# Minibinder replacements against a Francisella tRNA ligase phosphodiesterase domain

The starting design was a 63-residue minibinder modelled with its β-strands against a tRNA ligase phosphodiesterase domain-containing protein from Francisella.

Target sequence: MKKHLIKVFFSVSIFSYCFTAEKIPLYISADLTPQSRVALEKEVGKLCFSNKGLKKNEYLDHTTITYAPSKAIFDKYQKIAPAGDKMTIKPYKLCWSENFGVEAALVNLYNSKDKKIPSTNKYQHVTIATNGKPPVAGNYLFEKAEKGYNDQDKITDLKCKKLSNLSLDAISTYHYS

Starting design: MKMLLVENYVGGKKIWFFLMIYDERVVAPMWDSKGKFLKVKVADKEDPEYEEKLNEILDLAFN

In silico complex, binder last:
Amino acid sequence: MKKHLIKVFFSVSIFSYCFTAEKIPLYISADLTPQSRVALEKEVGKLCFSNKGLKKNEYLDHTTITYAPSKAIFDKYQKIAPAGDKMTIKPYKLCWSENFGVEAALVNLYNSKDKKIPSTNKYQHVTIATNGKPPVAGNYLFEKAEKGYNDQDKITDLKCKKLSNLSLDAISTYHYS
Amino acid sequence: MKMLLVENYVGGKKIWFFLMIYDERVVAPMWDSKGKFLKVKVADKEDPEYEEKLNEILDLAFN
């Protein structure tokens, strides 16, 4: 009787503790559905850098919402963009630079209730392709596009094109690894 | 927020660091040379270990 009570109590305590523990994800993203990846690739395939054969193998997979959110920020995202929430990505500007090695699209992101979701990236974007840069380098591409300069790198061949009438399905995804 | 993209070698391998510097914290996601996400390191000013965690980020990114 004593042994069974201790075993049950211990099991319940461990399960309850694990169940209520909130691990902070490494990052949160809106991940494109396979159909939306195809739609985006078709749209940007008209626009140069991705048509040069370098980019079909690269990204077109998500837009990052936040890296390593604080507890307070994570609690907010759990309400406005819970894991598995249907999201909409609306690209509005495609930019690329061959000498910098980045092609990316600026986007607005909306949750299933059509509320705009902010990003902790300076420029909310979907990376199309890179050559020798990490996907986050798109922030510098768009800093140059917005300001005419950036503090870190010289981008001399920047090109941009307006995107419109494209609405992409995505899923809110919490990444723990 | 200030951002710095830094390349450094860690154990002979090229690693990209994206330093996101906020008033209250530094967040440093990392990628390998092929652009694969590896991990994210964080130094929160509220954390008793802030100086140790910040120094670790700076050592990896710049040394």

Binder strands 1 and 2 lay along the target's P134–E143 stretch, which is largely helical, with binder M3, L5 and F18 around target Y140. On strand 3, binder V27, P29 and W31 rested against target Y67. Nearby, binder F37 and V40 met target L26, while binder Y22 and R25 hydrogen-bonded to the backbone of target T120 and A68, respectively.

All structures and effects here were computer predictions, with nothing measured in the lab. Each mutant was made from the current lead, the best design up to that point, and compared with it. Replacements always refer to the binder.

## 1. P29H

P29H was predicted to diminish binding sharply. The strand 3 proline had rested against target Y67, and the mutant could not be placed reliably on the target. Histidine is larger and more polar, and probably fitted poorly where a compact ring had met the tyrosine.

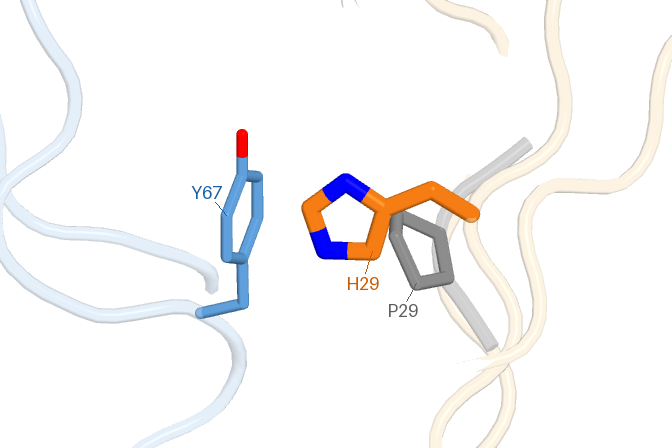
P29H beside target Y67, with the old side chain gray, the new one orange and target residues blue. Here and below, any dashes link polar atoms that lie close in one sampled model; the discussion ignores those that don't recur across predictions.

## 2. L4Y and V27K

Together, L4Y and V27K were predicted to diminish binding greatly. Binder L4 had made a backbone hydrogen bond to target Y140, and binder V27 had leaned on target Y67. No dependable binding pose emerged. Either added bulk on strand 1 or a charge beside the aromatic ring could have been responsible.

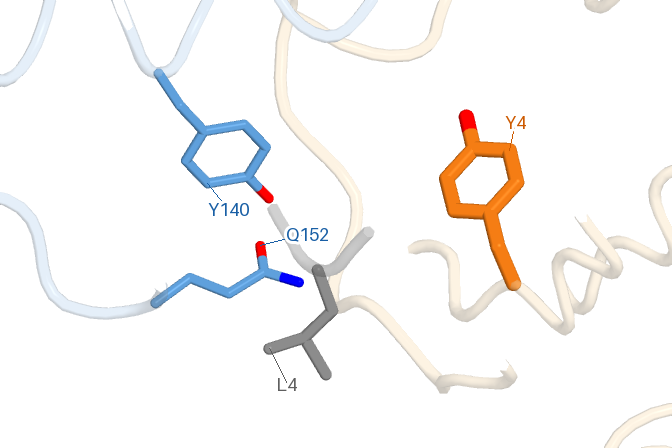
L4Y, overlaid on the earlier design's pose, near target Y140 and Q152.

## 3. F18T

Predicted binding was diminished by F18T. From strand 2, phenylalanine had covered target V136, N139 and Y140, whereas threonine reached only V136. Binder M1 and M3 also lost target K122, and M3 lost target E143. The small side chain apparently left too much of the helix uncovered.

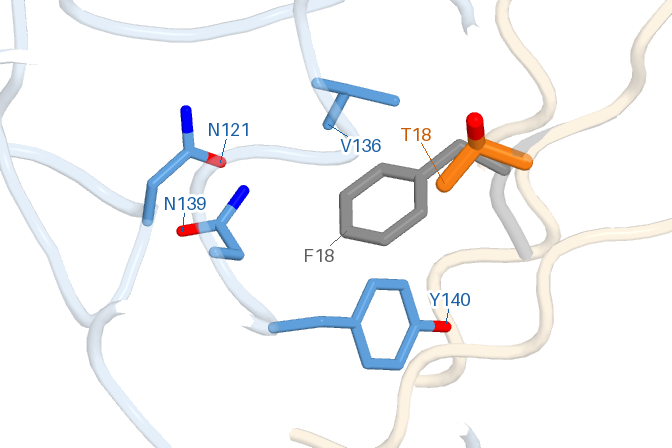
F18T with target N121, V136, N139 and Y140.

## 4. L5I

L5I was predicted to boost binding, and this mutant became the current lead. Isoleucine on strand 1 kept leucine's contacts with target P134, A137 and Y140, including the backbone hydrogen bond to Y140, and added target V136. The gain came despite lost backbone hydrogen bonds from this position to target Q152 and from binder M3 to target Y140. Isoleucine branches closer to the backbone, which favors strands and may have suited this nonpolar patch.

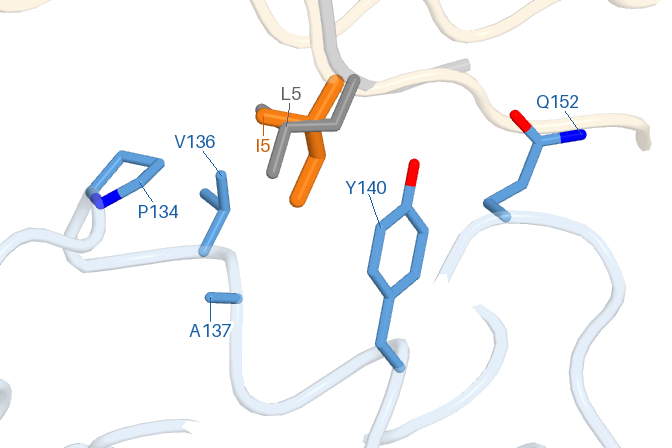
L5I among target P134, V136, A137, Y140 and Q152.

## 5. M20Q and V42A

The pair M20Q and V42A was predicted to boost binding, and both were carried forward. On strand 2, methionine's contact with target Y67 gave way to a hydrogen bond between glutamine and target N121. Position 42, on strand 4, only grazed target A68 before and after. Pairing two amides was a plausible source of the gain, but neither replacement was tried alone.

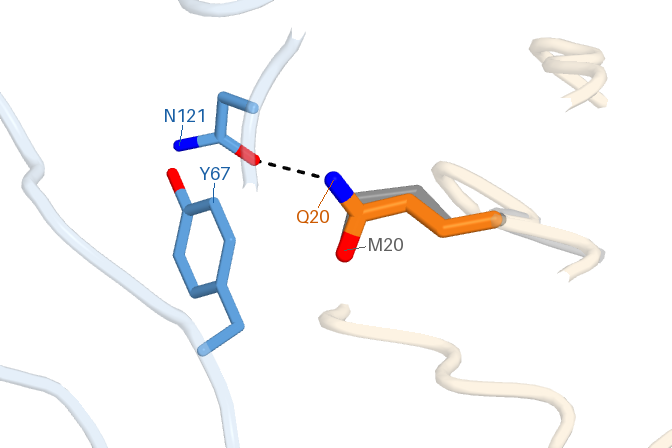
M20Q with target Y67 and N121.

## 6. I5V and F37L

A large drop in predicted binding followed I5V with F37L. Valine, one carbon shorter than isoleucine, held on to target Y140 but lost V136 and A137. In the binder's loop, leucine at 37 kept target Y27 but lost L26. Both side chains remained hydrophobic, suggesting that reach and shape mattered too, though their shares of the loss were unknown.

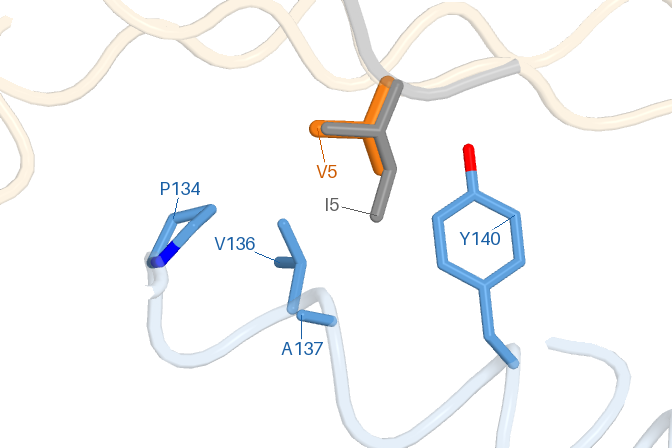
I5V facing target P134, V136, A137 and Y140.

## 7. L4I, Y22P and V40T

Combining L4I, Y22P and V40T was predicted to diminish binding severely, and the complex could not be modelled with confidence. In the current lead, binder L4 skimmed target Y140 and Q152, binder Y22 hydrogen-bonded to the target T120 backbone, and binder V40 touched target L26 and A68. Proline lacks tyrosine's hydrogen-bond donors and tends to disrupt strands, making it a likely but unproven cause.

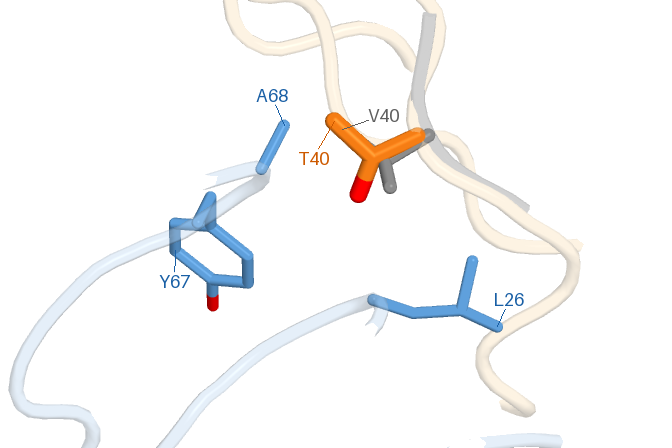
V40T, overlaid on the earlier design's pose, near target L26, Y67 and A68.

## 8. I5L

Restoring leucine with I5L was predicted to diminish binding. Position 5 picked up target P134 and its former backbone hydrogen bond to Q152, and binder M3, L4 and F18 made additional contacts with target Y140. However, position 5 lost target V136, and binder W16 lost target G132. As in mutant 4, isoleucine's fit seemed to count for more than the extra contacts.

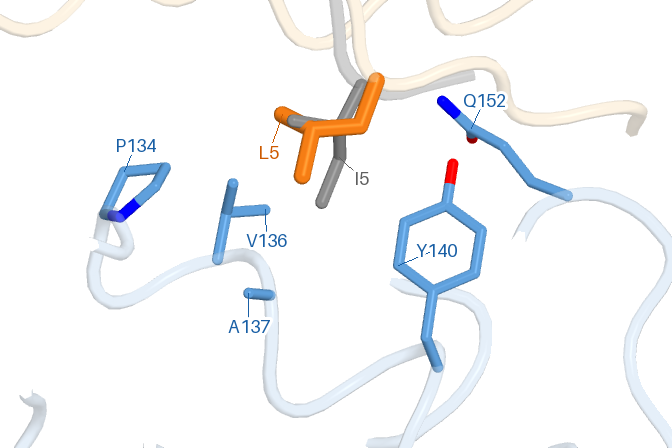
I5L with target P134, V136, A137, Y140 and Q152.

## 9. I5K and Y22N

With I5K and Y22N, predicted binding was greatly diminished, and no convincing pose was found. Lysine put a charge where isoleucine had met target V136, A137 and Y140. Asparagine may have been too short to reproduce tyrosine's hydrogen bond to the target T120 backbone. Either could have unsettled the interface.

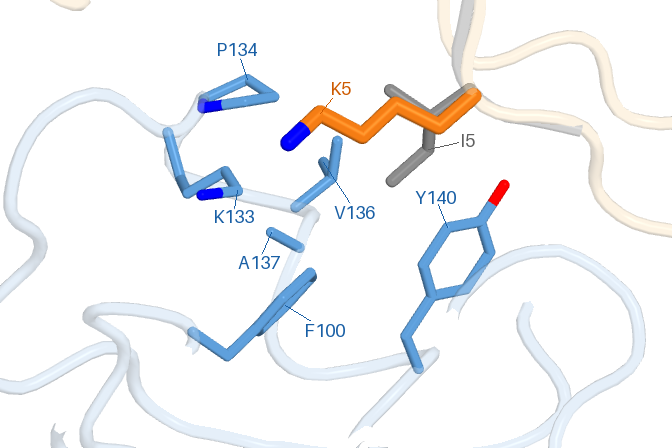
I5K, overlaid on the earlier design's pose, near target P134, V136, A137 and Y140.

## 10. I5Q and F37M

I5Q together with F37M was predicted to diminish binding steeply. Glutamine retained target A137 and Y140, backbone hydrogen bond included, but lost V136. Methionine kept target Y27 and traded L26 for Y67. A polar amide on a nonpolar patch and a flexible chain in place of a flat ring may both have contributed.

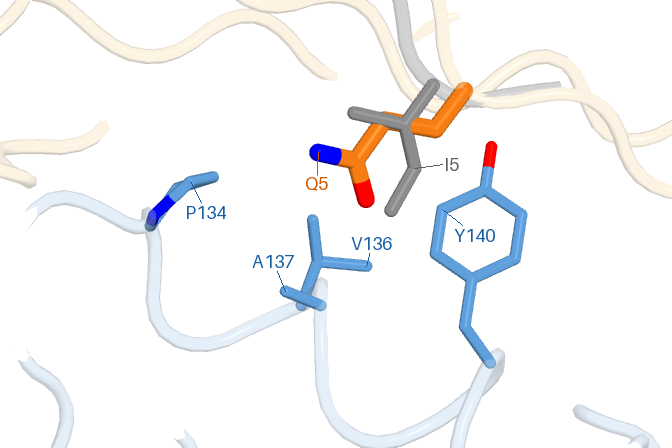
I5Q facing target P134, V136, A137 and Y140.

## 11. K39T, V40A and E52K

K39T, V40A and E52K were jointly predicted to boost binding, and all three entered the current lead. On strand 4, threonine at 39 brushed target L26, where lysine had made no lasting contact, and alanine at 40 kept target A68 but released L26. Position 52, in the binder's helix, had no persistent target contact either way. Binder R25 gained target S70 and I73, perhaps because a slimmer strand 4 let this edge settle closer. No single replacement could be credited.

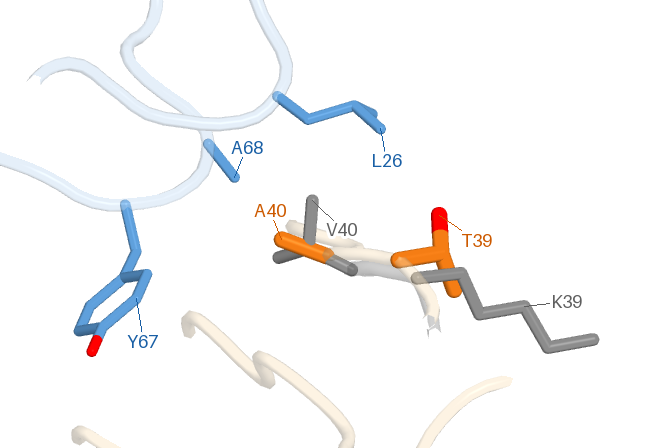
V40A and K39T near target L26, Y67 and A68.

## 12. F37Y

F37Y alone was predicted to diminish binding greatly. Phenylalanine had touched target L26, Y27 and Y67, and tyrosine kept only the latter two. Binder I5 also lost target P134, and binder R25 lost target S70. The added hydroxyl may have shifted the ring and the binder with it. Leucine and methionine at this position had likewise lost target L26.

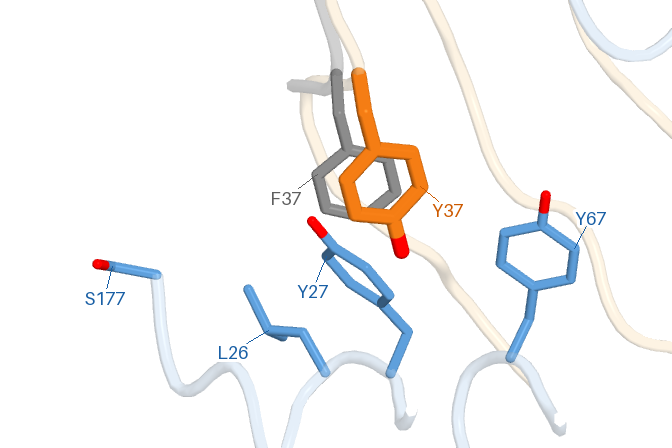
F37Y among target L26, Y27, Y67 and S177.

## 13. M3Q and F18D

The prediction for M3Q with F18D was diminished binding. Methionine had spanned target Y123, N139 and E143, but glutamine reached only N139. Aspartate at 18 kept target V136 and lost N139, as threonine had. Both replacements traded hydrophobic surface for polar groups, which probably weakened packing along the target helix.

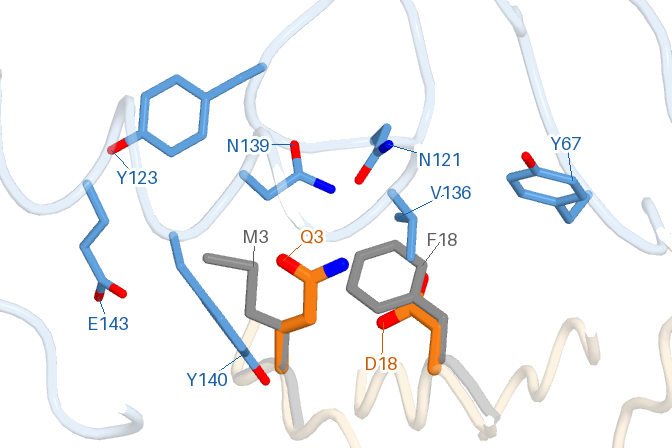
M3Q and F18D with target Y123, V136, N139, Y140 and E143.

## 14. I5L and K41L

I5L paired with K41L was predicted to diminish binding. Leucine at 5 again lost target V136 while keeping P134, A137 and Y140. Position 41, on strand 4, made only glancing contact with target A68 as either residue. Since I5L alone had been unfavorable in mutant 8, it was the likelier cause.

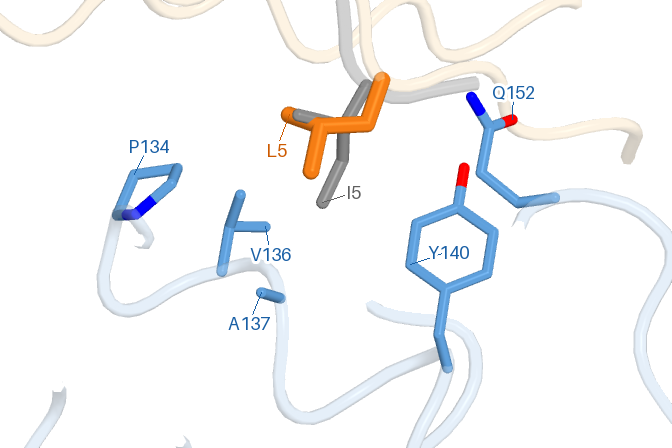
I5L beside target P134, V136, A137, Y140 and Q152.

## 15. A42L

Predicted binding was severely diminished by A42L, which left no trustworthy model of the complex. Alanine had only just reached target A68, so lost contacts did not explain the result. Alanine and valine had both been accommodated here, and the longer leucine may have crowded the target's A68–S70 loop or the binder's own fold.

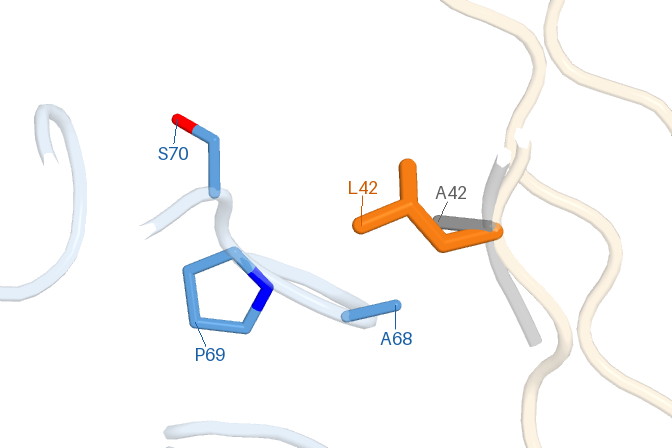
A42L near target A68, P69 and S70.

## 16. L4V and A40I

L4V and A40I were together predicted to diminish binding. Leucine at 4 had rested on target Q152, whereas valine merely skirted Q152 and Y140. Isoleucine at 40 exchanged target A68 for L26, Y27 and Y67. Meanwhile, binder R25 lost target S70 and I73, and binder F37 lost target Y67. The larger side chain may have propped this edge away, although L4V could also have contributed.

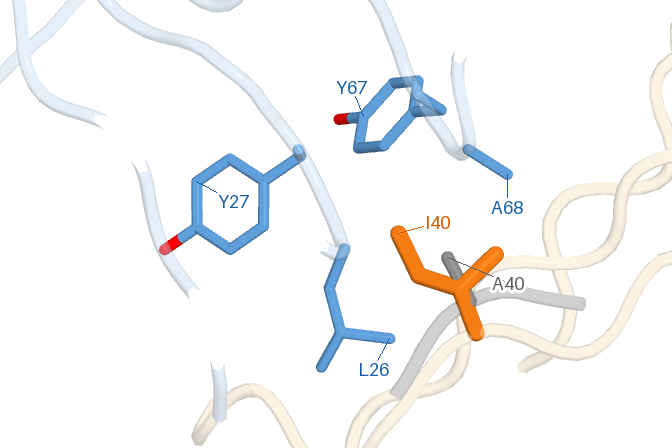
A40I with target L26, Y27, Y67 and A68.

## 17. K41N

K41N was predicted to leave binding essentially unchanged, and it was not kept. Lysine and asparagine both lay at the fringe of target A68, and binder I5's loss of target P134 had no evident cost. The positive charge at 41 appeared dispensable.

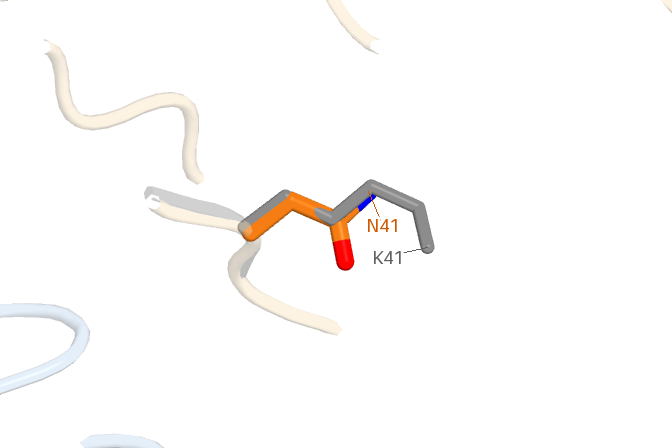
Close-up of K41N, with no target residue near enough to be drawn.

## 18. F18N

F18N was predicted to diminish binding. Asparagine retained target V136 but lost N139. Binder M3 also lost target Y123 and E143, and the hydrogen bond from binder Q20 to target N121 disappeared. As with threonine and aspartate, a small polar residue seemed unable to replace the ring, which may also have supported its neighbors.

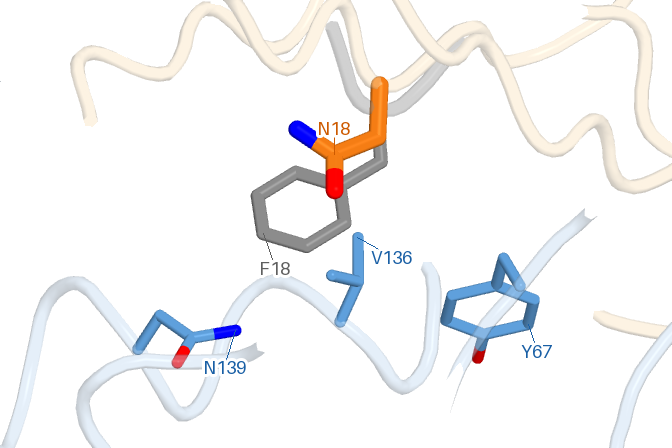
F18N with target Y67, V136 and N139.

## Final design and target preferences

The best design overall was mutant 11, carrying L5I, M20Q, K39T, V40A, V42A and E52K. It was predicted to bind far better than the starting design, with a confidently modelled interface.

Final sequence: MKMLIVENYVGGKKIWFFLQIYDERVVAPMWDSKGKFLTAKAADKEDPEYEKKLNEILDLAFN

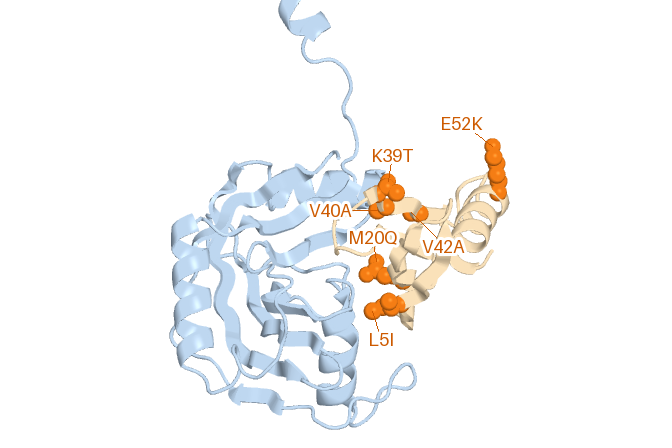
The final complex, with the target pale blue, the binder pale orange and side chains that differ from the start as orange spheres.

Along the target's P134–E143 stretch, the predictions favored well-fitted hydrophobic side chains. Isoleucine at binder position 5 did best, and was the only residue tried there that reached target V136. Phenylalanine at 18 outperformed small polar residues, and binder M3 extended the coverage to target Y123 and E143.

Around target L26, Y27 and Y67, they favored keeping binder P29 and F37, with binder V27 and W31 completing the nonpolar surface. Histidine at 29 and tyrosine at 37 were each highly unfavorable alone.

The favored design also kept hydrogen bonds from binder Q20, Y22 and R25 to target N121, T120 and A68, respectively, though their individual worth was not isolated. Near target A68, it had alanine at binder positions 40 and 42, while 41 tolerated asparagine. Overall, the predictions favored avoiding bulk at 42 and probably 40, and keeping polar or charged groups off the hydrophobic contacts.